# Side-chain swaps in an antibody Fv against an XRE family regulator

Let us begin with a phenylalanine. It sat on a helix of our target, an XRE family transcriptional regulator from Bacteroidota, and both chains of the starting antibody Fv rested against it.

The target: MKNLRIREIAGQKNIKISEIAEFAECSPQMMNNYLNETHGIPLDKLFKIANKLNCEIFELINVSEKLDHLYTGSGEWLGIRKK

The starting Fv: VH: QVQLQQSGADLVRPGASVKLSCTASGFDYKLDMKHWVKQRPEQGLEWIGRIYAQTTKLKYAPKFQDKATLTADTSSNTAYLQLSSLTSEDTAVYYCGRSALLGSWGQGTTLTVSS VL: DIVMTQSQKLMSTSVGDRVSITCKASQIEDPRPAWYQQKPGQSPKPLIYLLTMAVTGVPDRFTGSGSGTDFTLTINNVQSDDLADYFCLQDIVEPRTFGAGTKLELK

Folding the sequences together gives this model.
Amino acid sequence: MKNLRIREIAGQKNIKISEIAEFAECSPQMMNNYLNETHGIPLDKLFKIANKLNCEIFELINVSEKLDHLYTGSGEWLGIRKK
Amino acid sequence: QVQLQQSGADLVRPGASVKLSCTASGFDYKLDMKHWVKQRPEQGLEWIGRIYAQTTKLKYAPKFQDKATLTADTSSNTAYLQLSSLTSEDTAVYYCGRSALLGSWGQGTTLTVSS
Amino acid sequence: DIVMTQSQKLMSTSVGDRVSITCKASQIEDPRPAWYQQKPGQSPKPLIYLLTMAVTGVPDRFTGSGSGTDFTLTINNVQSDDLADYFCLQDIVEPRTFGAGTKLELK
């Protein structure tokens, strides 16, 4: 399992990976390396990605099958909880 | 680069209250949360809680639920930790940190509770 | 609450050695802890998050690993600047909880 769900969220929000790369100040190729997790993403870039996607840092993290991301009916992220 | 500046050391008497501050400088986005951590030499690091300044959403560790109050002032980029009914067990260094404690930590505030 | 246990309180090493600092979670469902370094009189400094991800500016000789409830911070080619206290942190669910720490010192 990958640590990050950034591609999923970007797709849901119709934000291109190239736009995220520009905002995070890296090439689209390097952004793909980060998102494929072949390279560890620097924390500063992870904050920039979160800001571009208007997400909390831990909203961007994939969790195990025993946990869930919790959202309100209007789509506001509330955190991670045990199922 | 975000830097966190905490208020200076404080000496207070038992039973009083104290309000510690943590001010962000540099650019810090509103969605970033501020965390507070207590450190005593023999008890190590204890997470107190966190606050999202813009939404005022809070979470406290159960141990601190009746001891600590977290607030924030977005106009000054300052988070506050208020500790009430002080006892000698509250003597510690208190740190603030940004989102998930993965960014900068403040320099720490030493609180001494002494009669 | 999830208890993080660091069974070694003190470890002695030599410059150039490889050191492994361990941490065990009591009941974590998502085993991706963070690791922190603290030197006397200083704030804790984050090193590793999400088990294996290095924080910006942390040297490559620091690596995180683990599986199940057993986690390891490995320091390759120990430098004198690495002599400090090291803490693990469970940070996926709240309340966040720290290990008690492992002090690394020179022989």

Every structure and every verdict on binding here came from computation, not experiment. Numbering runs sequentially along each chain. Antibody residues carry VH or VL, and all others belong to the target. Each mutant was made from the best design so far, which I will call the template.

Mutant 1. We start with VL E29L in CDR-L1, where the glutamate lay against target K82 and formed a salt bridge with it. Built from the starting Fv, this mutant was the weaker predicted binder. The leucine could not be placed reliably, but losing the charge pair was the likely cost.

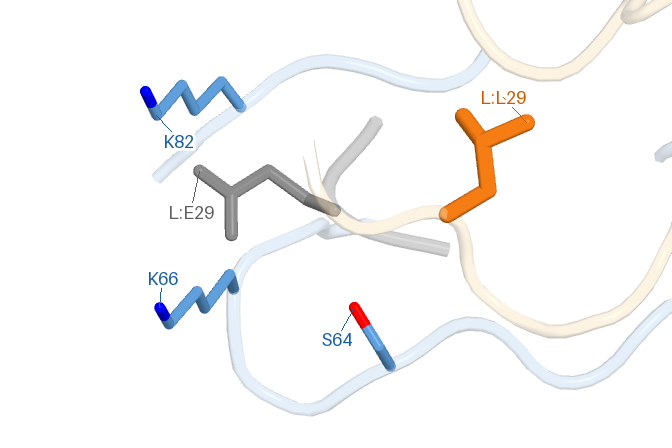
VL E29L is overlaid on the template's pose, with the old side chain gray, the new one orange, and target S64, K66 and K82 blue. Throughout, dashed lines are the polar contacts of just the one model drawn; the description keeps to bonds found in a majority of the models.

Mutant 2. VL L50Y replaced a CDR-L2 leucine that rested on I61. With this swap, the predicted complex was far weaker. No dependable structure emerged, so I can only suggest that the ring was too bulky there.

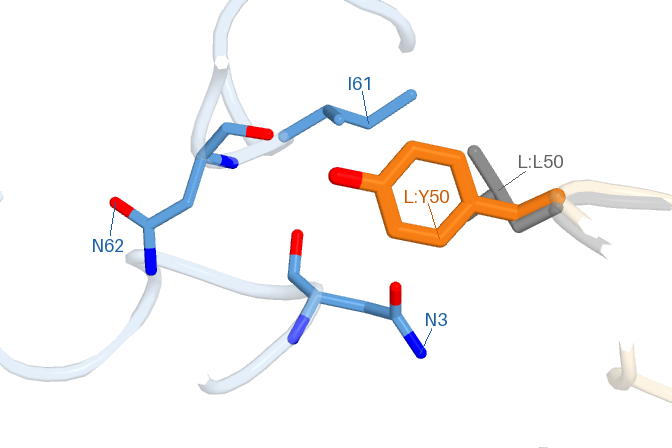
VL L50Y is overlaid on the template's pose near target N3, I61 and N62.

Mutant 3. Two swaps came together, VH Y52F in CDR-H2 and VL V93I in CDR-L3. The tyrosine had touched E56, and the valine L67. The model suggested that the pair tightened binding, and this became the template. VH F52 kept E56 and added W77, while VL I93 stayed on L67. Better hydrophobic packing may have outweighed a new approach of VH D32 to the similarly charged E56, though neither swap could take the credit alone.

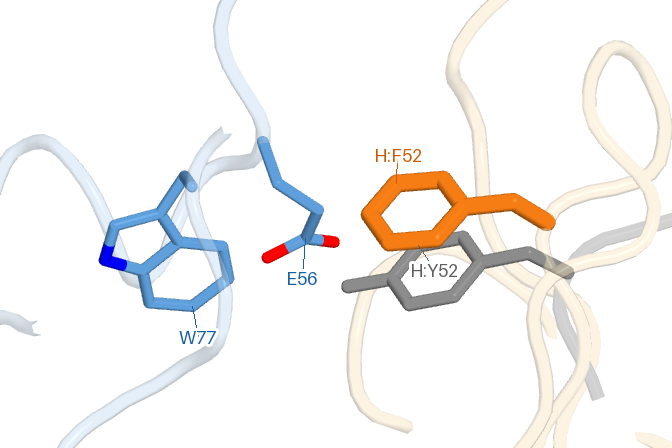
VH Y52F is shown with target E56 and W77.

Mutant 4. Next came VH L102Y in CDR-H3 with VL D30Y in CDR-L1. The leucine had leaned on L43, while the aspartate had touched S64 and L67 and hydrogen-bonded to the S64 backbone. This mutant was predicted to bind far more weakly than the template, and its placement was uncertain. Either ring might have crowded the interface, or the hydrogen bond might have been missed.

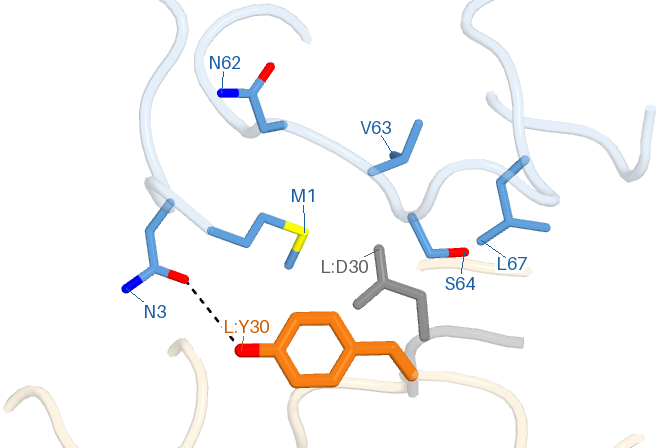
VL D30Y is shown with target N62, V63, S64 and L67.

Mutant 5. VL D30R changed that same aspartate, alongside VH Y29L in CDR-H1, where the tyrosine lay on N51. When both were introduced, the computed complex was much weaker. Its geometry was unresolved. Losing the aspartate, as in the previous mutant, was a plausible common cause, but that change was never isolated.

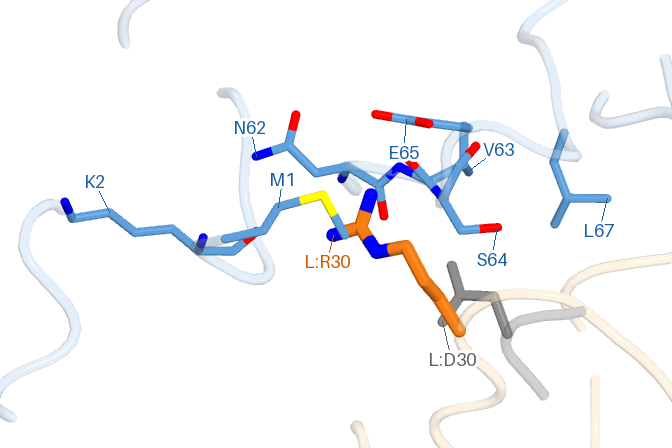
VL D30R is overlaid on the template's pose near target S64, E65 and L67.

Mutant 6. VH S99T added a methyl group to a CDR-H3 serine that touched F47. The model indicated looser binding than the template's. Threonine kept F47 and also reached I57, so an extra contact was no guarantee of a gain. Perhaps the branched side chain sat awkwardly in the loop.

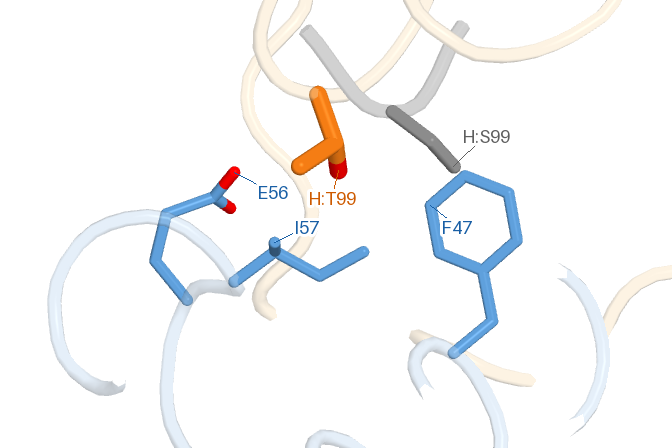
VH S99T is shown with target F47, E56 and I57.

Mutant 7. VL R32N shortened a CDR-L1 arginine that hydrogen-bonded to N3 and to the backbone of N62. Against the template, this was by far the weaker predicted binder. Its contacts could not be trusted, but asparagine, though polar, probably lacked the reach for those bonds.

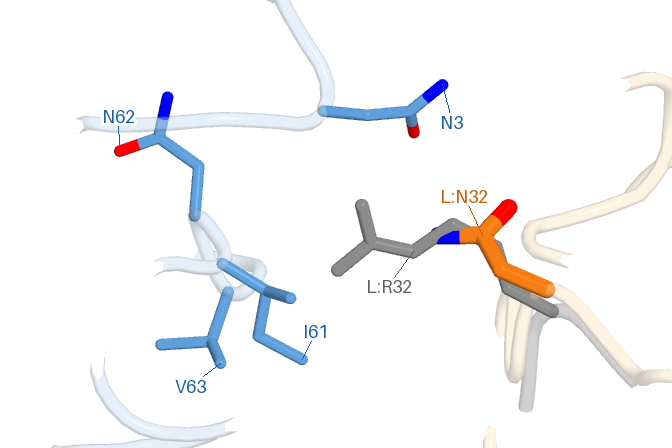
VL R32N is overlaid on the template's pose near target N3 and N62.

Mutant 8. VH R50V replaced a CDR-H2 arginine that only grazed L78. With valine there, the modeled complex was weaker. The valine found no lasting partner, although VH K59 gained a hydrogen bond to the L78 backbone and VH D32 no longer sat close to E56. Those changes did not explain the loss; the arginine may have supported its neighbors.

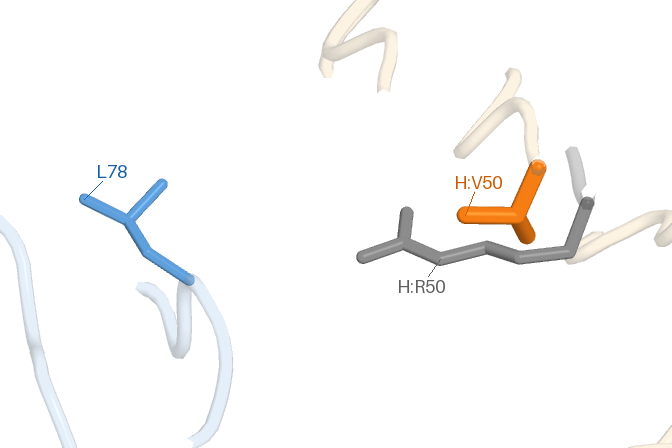
VH R50V is shown with target L78.

Mutant 9. VL R32L returned to the arginine that bonded to N3 and N62. The prediction was that it loosened binding greatly, with no reliable bound arrangement. A leucine side chain cannot donate hydrogen bonds, so together with the asparagine result, this pointed to a need for both length and polarity, and possibly charge.

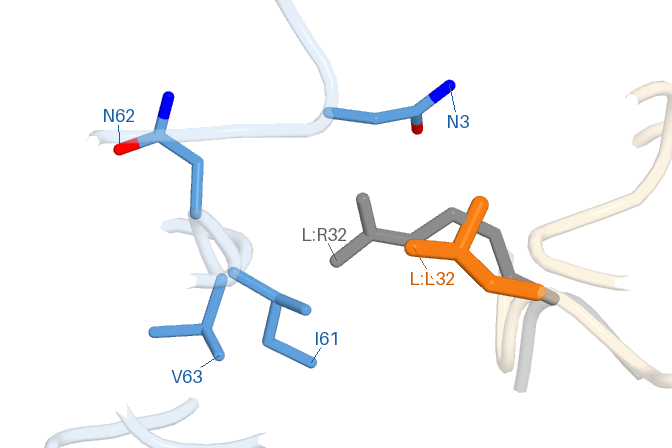
VL R32L is overlaid on the template's pose near target N3, I61 and N62.

Mutant 10. VH M33R in CDR-H1 was paired with VL D91E in CDR-L3. The methionine had rested on E56, and the aspartate on F58, our opening phenylalanine. This mutant was predicted to bind about as well as the template, which was kept. VH R33 formed a salt bridge with E56, and VL E91 stayed on F58. VH D32 was no longer near E56, but VH F52 also lost its packing there, so gains and losses may have canceled.

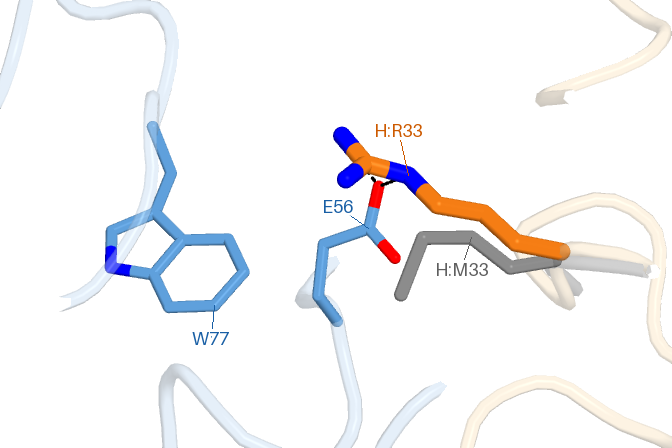
VH M33R is shown with target E56 and W77.

Mutant 11. VL I93F enlarged the CDR-L3 isoleucine that sat on L67. When the ring was introduced, the predicted complex was weaker. Phenylalanine still touched L67 and gained no other partner, suggesting that this spot suited a smaller, aliphatic side chain.

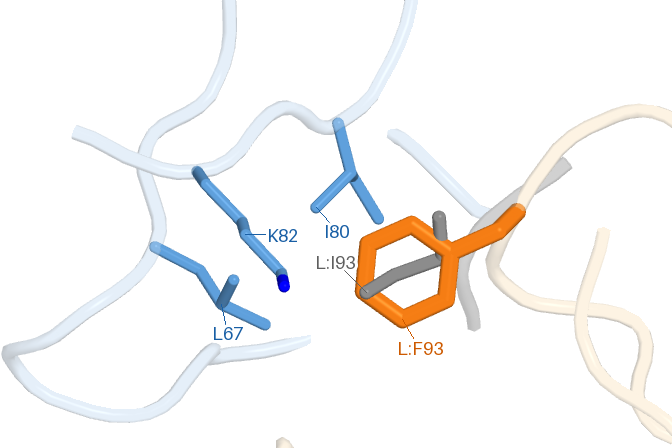
VL I93F is shown with target L67, I80 and K82.

Mutant 12. VH G103W changed a CDR-H3 glycine that just brushed F47. The model pointed to far looser binding and could not settle on an arrangement. There may have been no room for tryptophan, or the loop may have needed glycine's flexibility.

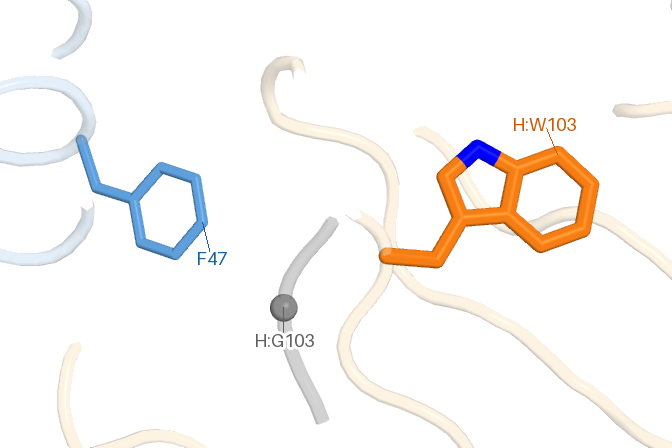
VH G103W is overlaid on the template's pose near target F47.

Mutant 13. VL E29V revisited the glutamate paired with K82. This mutant was a much weaker predicted binder than the template. Its contacts were uncertain, but valine, like leucine before it, could offer the lysine no charge, which strengthened the case for the salt bridge.

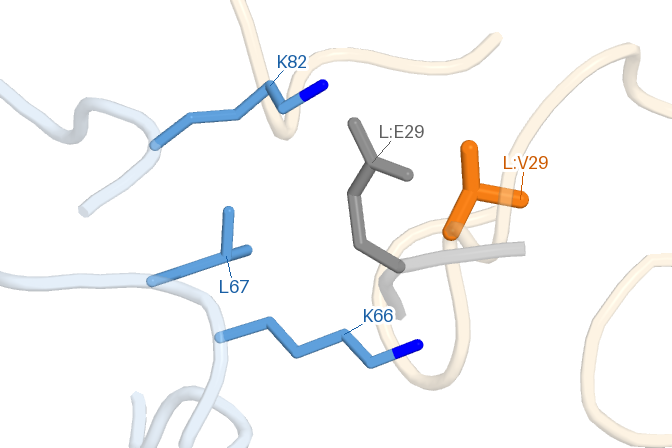
VL E29V is overlaid on the template's pose near target K66, L67 and K82.

Mutant 14. VH Y29R replaced the CDR-H1 tyrosine lying on N51. With arginine there, the computed complex was tighter, and this became the template. The arginine only skimmed N51, and VH L31 lost its contact with N54, so the contacts did not account for the gain. A flexible, charged side chain may simply have suited this polar spot.

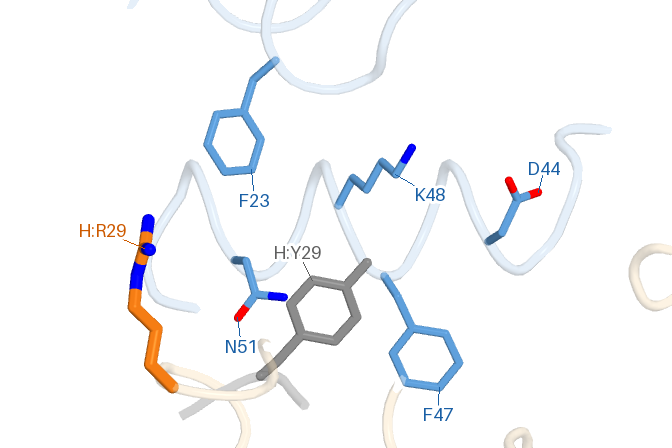
VH Y29R is shown with target F23, D44, F47, K48 and N51.

Mutant 15. VL R96Y changed a CDR-L3 arginine that had no consistent contact with the target. The model suggested tighter binding, and the swap was carried into the template. Tyrosine touched F58 only lightly, so the benefit may have come from removing a charge near that hydrophobic ring.

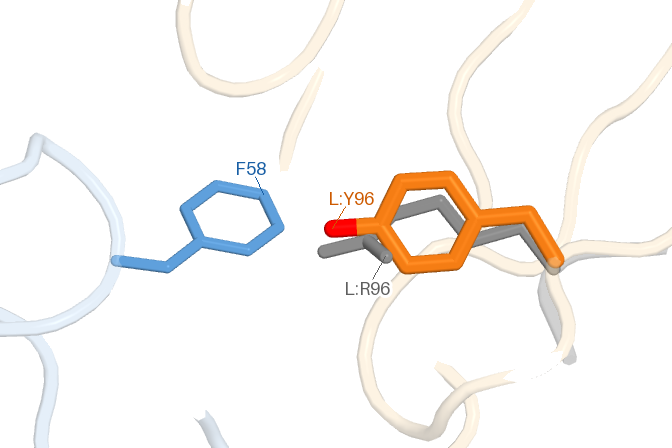
VL R96Y is shown with target F58.

Mutant 16. VL P31K in CDR-L1 came with VL V55Y in CDR-L2. The proline had made no stable contact, while the valine had rested on L43. This mutant was predicted to bind far more weakly than the template. The lysine found no partner, the tyrosine stayed on L43, and VH L31 gained contacts with N54 and C55. However, VH M33 lost its backbone hydrogen bond with E56, VH F52 left L78, and VH K57 left T72. One or both VL swaps may therefore have shifted how VH sat.

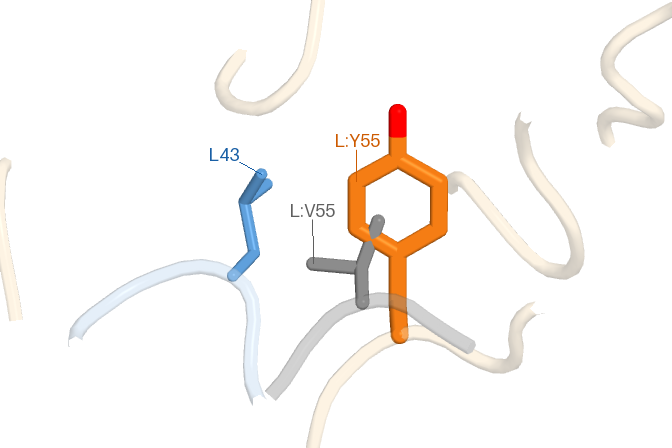
VL V55Y is shown with target L43.

Mutant 17. VH L102M in CDR-H3 was combined with VL E94D in CDR-L3. The leucine had nestled among L43, F47 and F58, while the glutamate had scarcely reached L78. With both swaps, the predicted complex was far weaker, and its structure was doubtful. I would suspect the leucine, given its hydrophobic partners, but the two effects could not be separated.

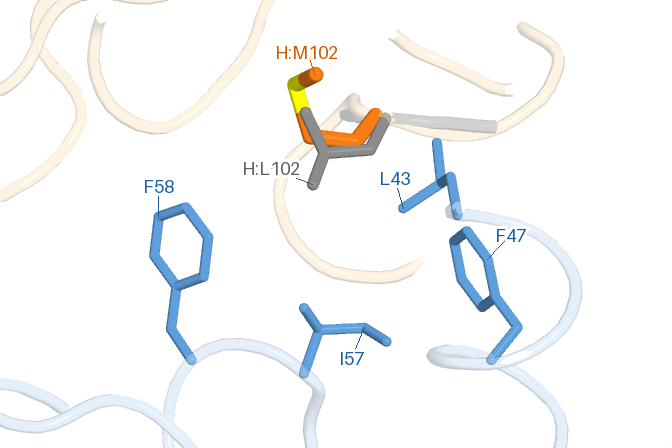
VH L102M is overlaid on the template's pose near target L43, F47, I57 and F58.

The best design, then, was mutant 15, carrying VH Y29R, VH Y52F, VL V93I and VL R96Y. It was predicted to bind far better than the starting Fv, and its interface was modeled with confidence.

Its sequence: VH: QVQLQQSGADLVRPGASVKLSCTASGFDRKLDMKHWVKQRPEQGLEWIGRIFAQTTKLKYAPKFQDKATLTADTSSNTAYLQLSSLTSEDTAVYYCGRSALLGSWGQGTTLTVSS VL: DIVMTQSQKLMSTSVGDRVSITCKASQIEDPRPAWYQQKPGQSPKPLIYLLTMAVTGVPDRFTGSGSGTDFTLTINNVQSDDLADYFCLQDIIEPYTFGAGTKLELK

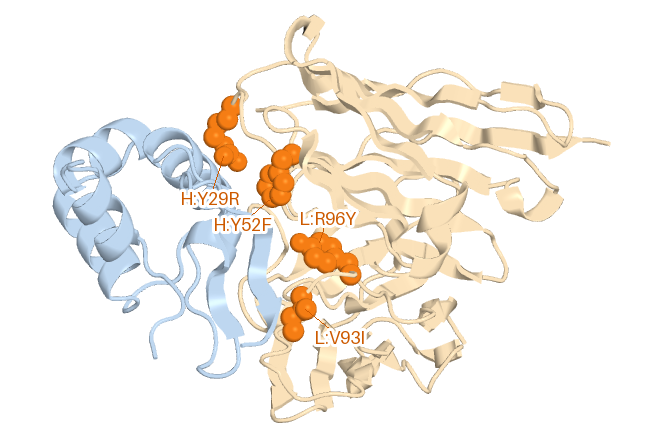
The whole final complex is shown with the target pale blue, the Fv pale orange, and the side chains that differ from the start as orange spheres.

So what did this target want? The predictions favored closely fitted hydrophobic cover for L43, F47 and F58. VH L102 touched all three, with VH A100 and VL I92 on F58, and VL Y49 and VL V55 on L43. Nearby, tyrosine was preferred to arginine at VL 96. Phenylalanine at VH 52, against E56, W77 and L78, and isoleucine at VL 93, against L67, were favored as a pair.

Around that packing, the predictions favored specific polar partners: glutamate at VL 29 for K82, arginine at VL 32 for N3 and N62, and probably aspartate at VL 30 for S64. Arginine was also preferred at VH 29 and, for reasons equally uncertain, at VH 50, where it bonded to the L78 backbone in the final model.

What they argued against was trading those charged side chains for shorter neutral ones, or adding bulk at VL 50, VH 99 and VH 103, or a ring at VL 93. In these models, fit appeared to matter more than size.